Tuning a minibinder against a hemerythrin domain-containing protein

The target, a hemerythrin domain-containing protein from a Betaproteobacteria bacterium: MPKSRSKAEGAIEMLKEDHAKVQKAFKEFEKMDREDTETLKQVVQTVCEELKVHTTLEEEIFYPAVREAIEDEDIMNEASVEHETAKMLMEQLENMGPDDPSYHATFTVLGEYVKHHVKEEEGEMFPQAKKTDLDFEDLGQRMRERKQELMGATQQQEA

The starting binder, 64 residues long: MEEDDDDDDDDELERLVEMAFRAFHREMRKLYKNGGPGAEEEIRRLAQALIRLLQALAMQRQQQ

Computed backbone of the complex, before any changes:
């Protein structure tokens, strides 16, 4: 019997929710006043932190399981390169100040790259993974627990 | 009158970005399949070049 049926979402549903949240943030970023550099910096830092948590869950839990289960090595290798490329962009943003003339453009490129990555995952990887015997509810539970550890470590430093 | 929701310029950048991503990933696949030692470093160099190109395109567009 499901414990709390409405909350037992599988790994793919969890990842799709993260994707939707991040893509909404990139769309809202495009509407922001470019001269409000403090707000821009806060949005960039928040999105980058969320992306780092998201990619950590994929790299530690989801991708290893899917790589073992599907025959498509090319799509898994492509996804890993896309993670590395996104990390390069996020590192550049962390080393920039919001007054850097490339700041807005670099975050825009990150947003377009994330949009492409999400399209490949949801359009190609996830359908293949769904055809396997993977236990997405178990993967989702492991990913939620790991996410709480990553977010809890950050919150313990707020006091 | 042709008034789409003002996304013609966004569509052009998105299209160019998509073309660039597809070309990059095609080269990456060749390197994964046929590359020996150093293939990952070459892929990293290609990713950095791609990032610089996309940044230049995005900056050019925001100055228009």
């Amino acid at each position: 019997m499901p414990k709390s049926r409405s909350k037992a979402e599988g790994a793919i549903e969890m990842l799709k929710e993260d994707h939707a949240k991040v893509q909404k943030a990139f769309k809202e970023f495009e509407k922001m006043d470019r001269e409000d550099t403090e707000t821009l910096k806060q949005v960039v830092q928040t999105v980058c932190e969320e992306l780092k948590v998201h990619t950590t869950l994929e790299e530690e839990i989801f991708y290893p399981a899917v790589r073992e289960a599907i025959e498509d090595e090319d799509i898994m290798n492509e996804a890993s390169v896309e993670h590395e490329t996104a990390k390069m962009l996020m590192e550049q943003l962390e080393n920039m100040g919001p007054d850097d003339p490339s700041y807005h453009a670099t975050f825009t490129v990150l947003g377009e790259y994330v949009k492409h990555h999400v399209k490949e995952e949801e359009g190609e990887m996830f359908p293949q993974a769904k055809k396997t015997d993977l236990d997405f509810e178990d993967l989702g539970q492991r990913m939620r627990e790991r996410k709480q550890e990553l977010m809890g470590a950050t919150q313990q430093q707020e006091a | 009158m042709e008034e789409d929701d003002d996304d013609d310029d966004d569509d052009e950048l998105e299209r160019l970005v998509e073309m660039a991503f597809r070309a990059f990933h095609r080269e990456m696949r060749k390197l994964y399949k046929n590359g020996g030692p150093g293939a990952e470093e070459e892929i990293r160099r290609l990713a950095q070049a791609l990032i610089r190109l996309l940044q230049a395109l995005a900056m050019q567009r925001q100055q228009q």

Two binder helices lie across a mostly helical site. The target offers nonpolar surface at Val81, Met88, Leu89, Ala105, Val109 and Tyr113, alongside charged residues such as Arg34, Asp74, Glu78 and Glu112. All structures and binding effects here come from calculation, not measurement. Each round alters the working design, the best binder so far. Replacements are always in the binder, and their contact partners are always in the target.

1. What follows from F21L and A58V, where Phe21 rests against target Tyr113 and His116, and Ala58 against Ala105? Result: Computed binding goes up, and both replacements enter the working design. Leu21 keeps the same partners, while Val58 adds Thr108. The extra packing may help, though neither change is tested alone.

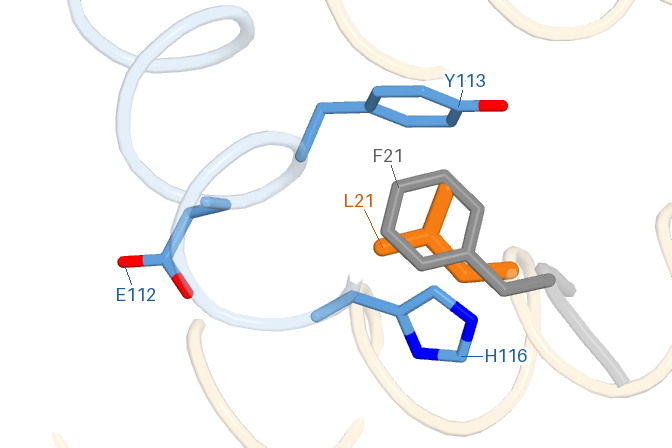
F21L beside target Glu112, Tyr113 and His116, with the old side chain gray, the new one orange and target residues blue. Dashes in these pictures mark polar contacts in a single prediction; some don't hold up in repeat predictions, and the text doesn't count them.

2. Binder Tyr32 touches target Asn77, and Ile43 touches Val81. How do Y32V and I43K fare? Result: The pair is predicted to weaken binding and is dropped. Neither new residue holds a lasting contact. Valine may be too short to reach, and charged lysine probably suits nonpolar Val81 poorly.

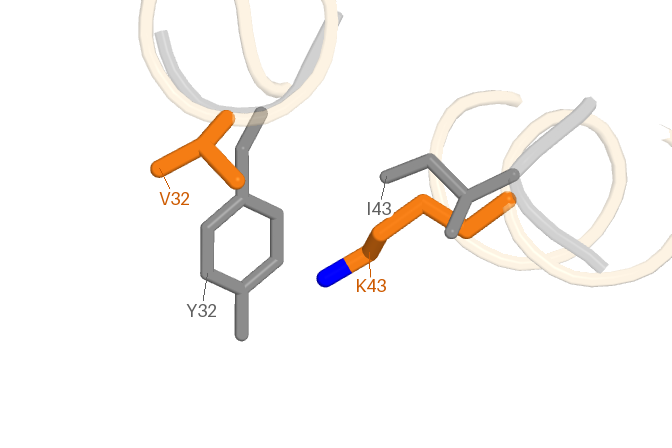
Y32V and I43K, with the old binder overlaid on the new pose.

3. What about V17Y and L21W, which put rings where Val17 meets target Glu112 and Leu21 meets Tyr113 and His116? Result: Computed binding goes down, so the working design stands. Both positions keep their partners and Trp21 adds Glu82, but binder His25 shifts from target His116 to Glu78. The added bulk may disturb this neighbor.

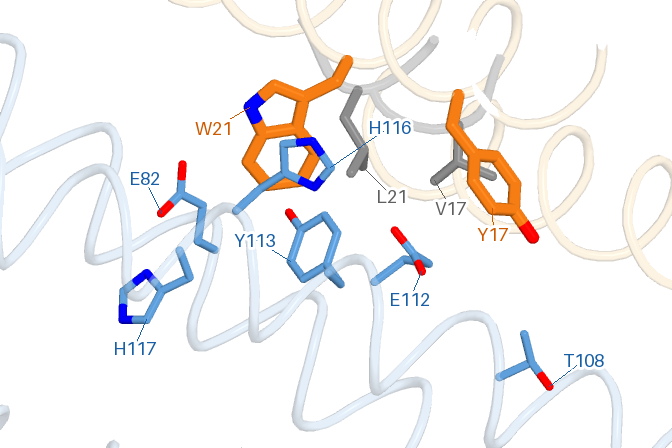
L21W and V17Y among target Glu82, Glu112, Tyr113 and His116.

4. Binder Leu54 covers target Val109, while Gln62 leans on Arg34 and hydrogen-bonds to His104. What do L54V and Q62S do? Result: Computed binding falls sharply, and both are discarded. No reliable bound arrangement emerges, so lost reach from the shorter side chains is only a plausible explanation.

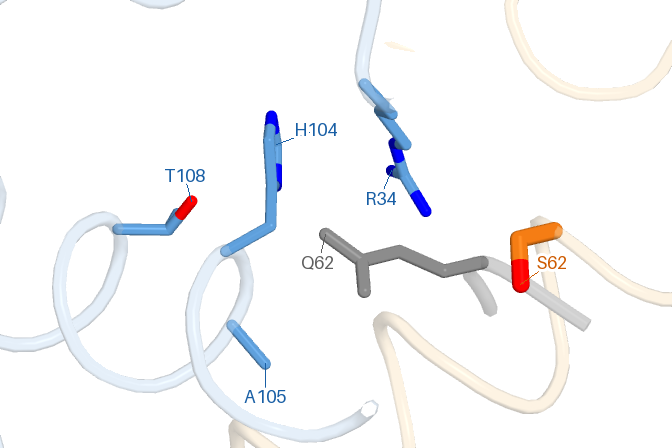
Q62S near target Arg34, His104 and Ala105.

5. How do M28V and V58I play out, given that Met28 touches target Val81 and Val58 touches Ala105 and Thr108? Result: Computed binding is about level, and neither is adopted. Val28 still meets Val81, and Ile58 adds Val109. Both positions seem to tolerate another nonpolar side chain.

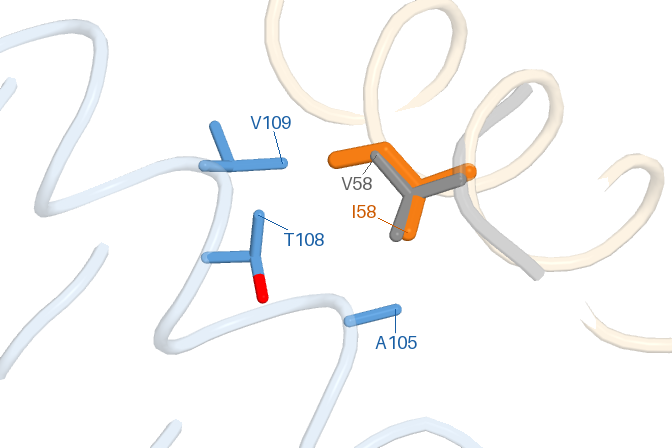
V58I beside target Ala105, Thr108 and Val109.

6. Binder His25 lies against target Glu82 and hydrogen-bonds to His116, whereas Glu40 has no stable partner. What comes of H25G and E40P? Result: They are predicted to weaken binding and are left behind. Gly25 only grazes Glu78, and Pro40 finds no partner. Losing the histidine contacts may matter, and both glycine and proline can destabilize helices.

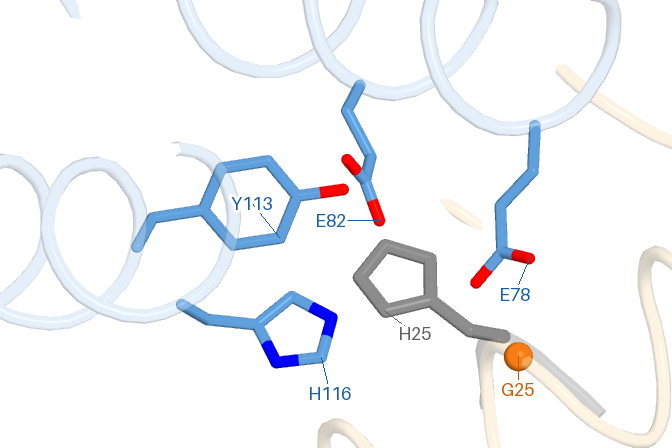
H25G with target Glu78, Glu82 and His116.

7. Do V17L and R22I matter, with Val17 against target Glu112 and Arg22 making no persistent contact? Result: Computed binding goes down, and the working design stays. Leu17 still touches Glu112, and Ile22 remains unengaged. Binder Arg29 gains a salt bridge to target Glu124, and Tyr32 a hydrogen bond to the Asn77 backbone, so the contacts do not explain the decline.

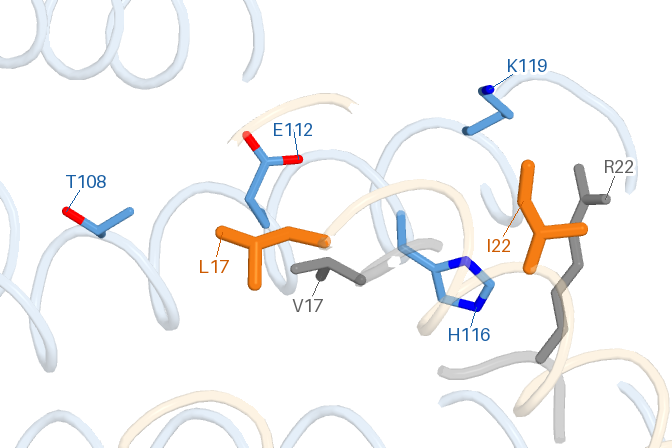
V17L and R22I near target Glu112, His116 and Lys119.

8. What happens with Y32H and Q62W, where Tyr32 meets target Asn77 and Gln62 meets Arg34 and His104? Result: Predicted binding weakens, and neither is kept. His32 retains Asn77. Trp62 lies against Arg34, His104 and Ala105 but lacks the hydrogen bond to His104, which packing may not make up for.

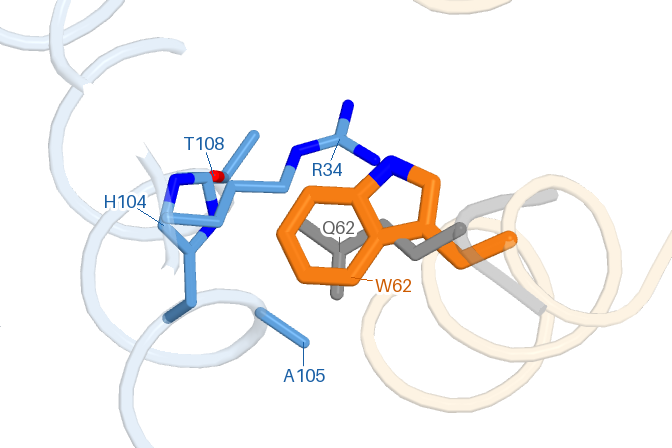
Q62W beside target Arg34, His104 and Ala105.

9. Binder Val17 sits against target Glu112, and Met28 against Val81. What is the effect of V17E and M28N? Result: Computed binding drops steeply, with no dependable placement of the binder, and the pair is rejected. Glu17 may repel target Glu112, while polar Asn28 is probably a poor cover for Val81.

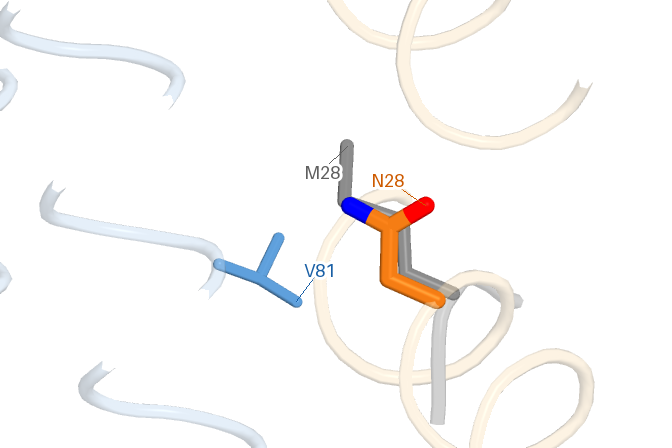
M28N next to target Val81.

10. And V17I with R22K, again changing the valine against target Glu112 and the unpartnered arginine? Result: Computed binding is essentially unchanged, and the working design stays as it is. Ile17 keeps Glu112, Lys22 has no regular partner, and a few contacts shift elsewhere. Preserving valine's branching and arginine's charge may explain the tolerance.

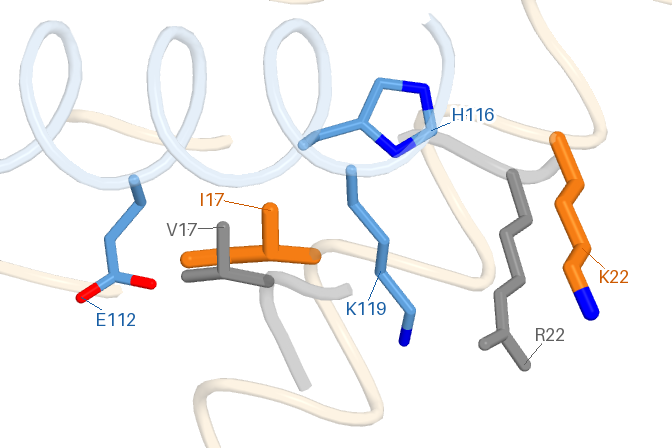
V17I and R22K near target Glu112, His116 and Lys119.

11. Binder Ala47 touches target Met88, and Gln62 engages Arg34 and His104. Where do A47Q and Q62E lead? Result: They are predicted to strengthen binding, and both are carried forward. Gln47 packs against Val81 and Met88 and hydrogen-bonds to Thr85 and the Val81 backbone. Glu62 keeps the His104 hydrogen bond, touches Ala105 and forms a salt bridge with Arg34. Either set of new polar contacts could account for the gain.

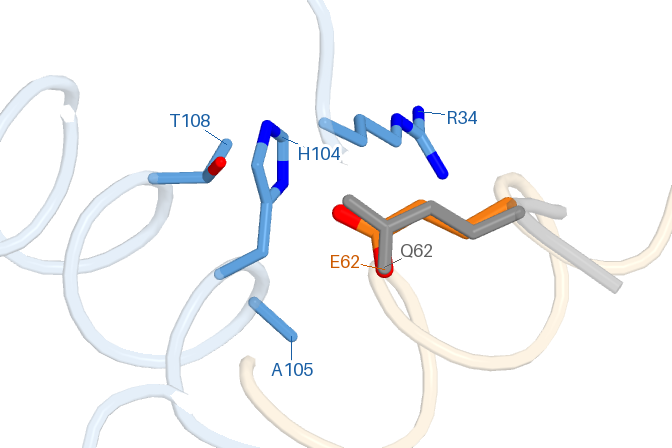
Q62E with target Arg34, His104 and Ala105.

12. What do Y32W and E62H bring, with Tyr32 against target Asn77 and Glu62 engaging Arg34, His104 and Ala105? Result: Computed binding goes down, so both are set aside. Trp32 adds Val81. His62 hydrogen-bonds to Arg34, but the salt bridge and the His104 bond disappear, a likely cost.

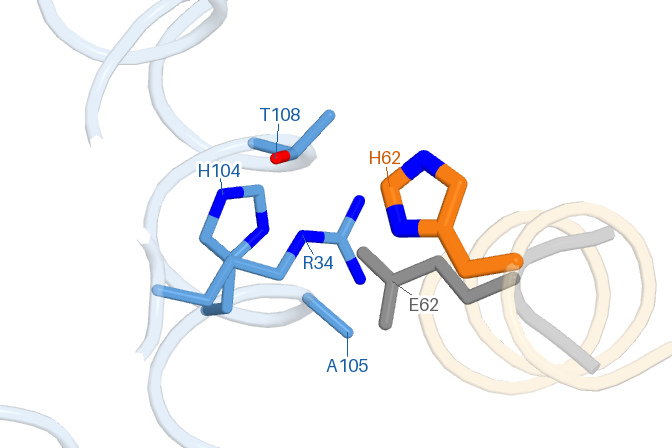
E62H beside target Arg34, His104 and Ala105.

13. Binder Glu14 touches target Lys115 and forms a salt bridge with Lys119, while Tyr32 meets Asn77. How do E14L and Y32L compare? Result: Computed binding goes up, and both join the working design. Leu14 merely brushes Glu112, but Leu32 spans Asn77, Glu78 and Val81. That broader fit may outweigh the lost salt bridge and the reduced packing of binder Phe24 and Gln47 against Val81.

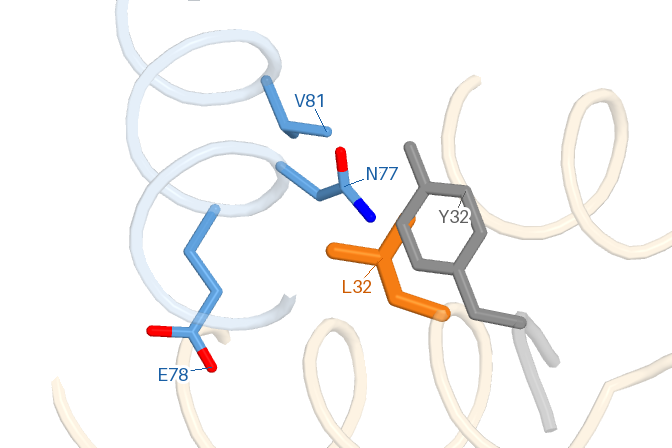
Y32L with target Asn77, Glu78 and Val81.

14. What of L21W and L54K, where Leu21 contacts target Tyr113 and His116 and Leu54 contacts Val109? Result: The pair is predicted to weaken binding greatly and is dropped. The binder's position becomes uncertain. Burying a charge against Val109 is probably costly, and tryptophan may again be too bulky.

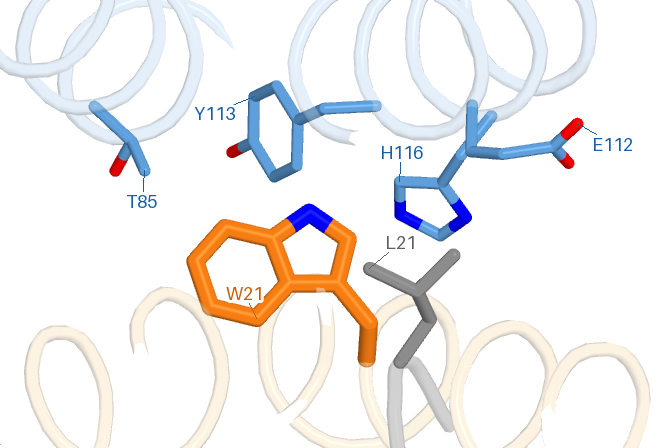
L21W overlaid on the earlier design's pose, near target Thr85, Tyr113 and His116.

15. Binder Phe24 skims target Val81, Thr85 and Tyr113, while Ile51 nestles among Thr85, Met88 and Leu89. What follows F24L and I51A? Result: Computed binding goes far down, and neither stays. Leu24 has no lasting contact, and Ala51 instead meets Tyr113, with a backbone hydrogen bond. Shrinking both side chains probably hollows out the interface and lets the binder shift.

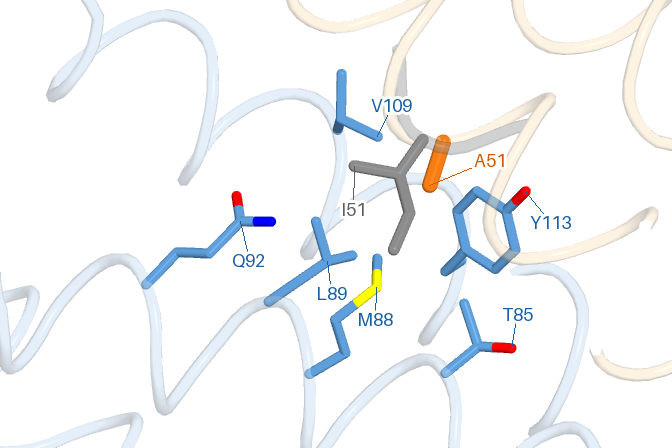
I51A among target Thr85, Met88, Leu89 and Tyr113.

16. How does the design respond to L14F and M28G, with Leu14 brushing target Glu112 and Met28 lying on Glu78 and Val81? Result: Predicted binding weakens, leaving the working design in place. Phe14 reaches Lys115 and His116, but Gly28 loses contact and binder Leu32 loses its packing too. Methionine may support this whole stretch of helix.

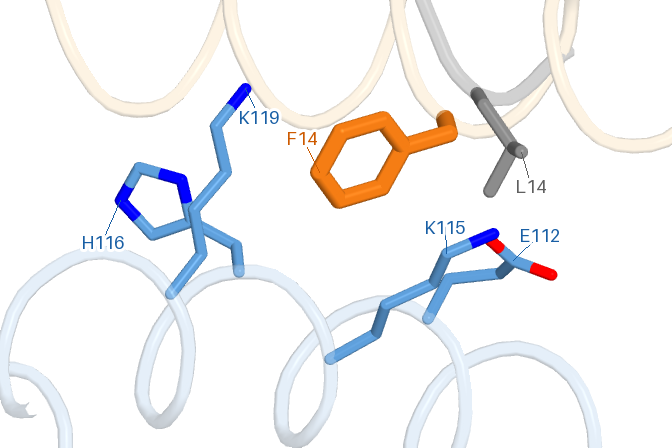
L14F near target Lys115 and His116, with the old binder overlaid on the new pose.

17. Binder Leu32 contacts target Asn77, Glu78 and Val81, and Gln55 hydrogen-bonds to Gln92 and Thr106. What do L32F and Q55E change? Result: Computed binding falls a long way, with no trustworthy bound structure, and both are discarded. Glutamate lacks glutamine's hydrogen-bond donor, and phenylalanine may fit poorly, but their effects cannot be separated.

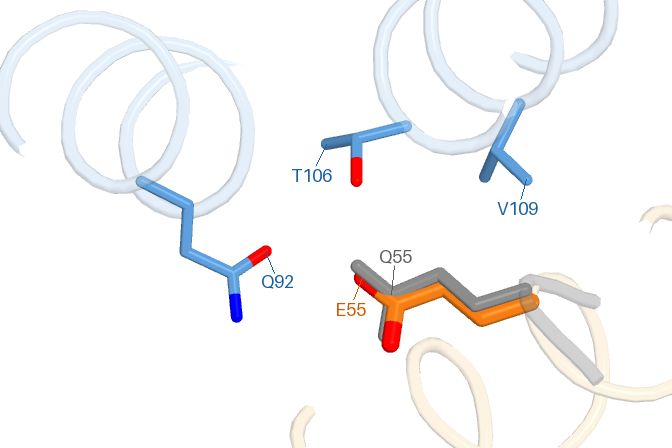
Q55E beside target Gln92, Thr106 and Val109.

The best design comes from round 13 and is predicted to bind far more strongly than the starting binder. It carries E14L, F21L, Y32L, A47Q, A58V and Q62E.

Its sequence: MEEDDDDDDDDELLRLVEMALRAFHREMRKLLKNGGPGAEEEIRRLQQALIRLLQALVMQREQQ

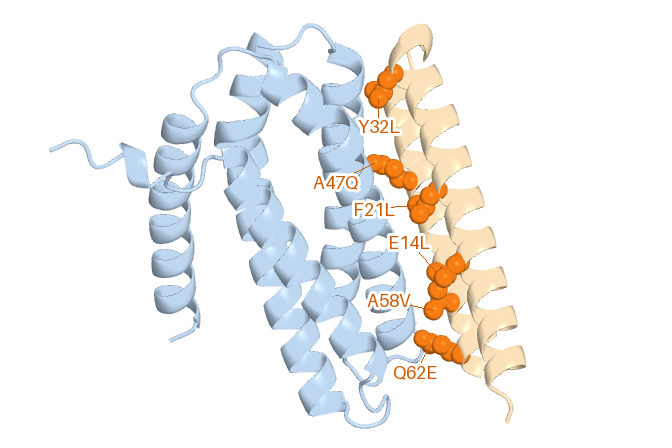
The final complex, with the target pale blue, the binder pale orange and side chains that differ from the start as orange spheres.

What does this target want? Since replacements come in pairs, lessons about single positions are inferences. On the binder's first helix, the predictions favor moderate nonpolar side chains: valine or isoleucine at 17 against target Glu112, Leu21 against Tyr113 and His116, and Met28 and Leu32 around Val81. Binder Arg29 and Lys33 complement target Glu78 and Asp74.

On the second helix, they favor nonpolar Ile43 against target Val81, Ile51 against Met88 and Leu89, Leu54 against Val109, and Val58 against Ala105 and Thr108. Matched polar groups complete the interface: binder Gln47 for target Thr85 and the Val81 backbone, Gln55 for Gln92 and Thr106, and Glu62 near Arg34 and His104, although its salt bridge is absent from the final model.

The predictions argue against charges at binder positions 17, 43, 54 and 55, tryptophan at 21, rings at 62, glycine at 25 or 28, asparagine at 28, and smaller side chains at 51 and 54.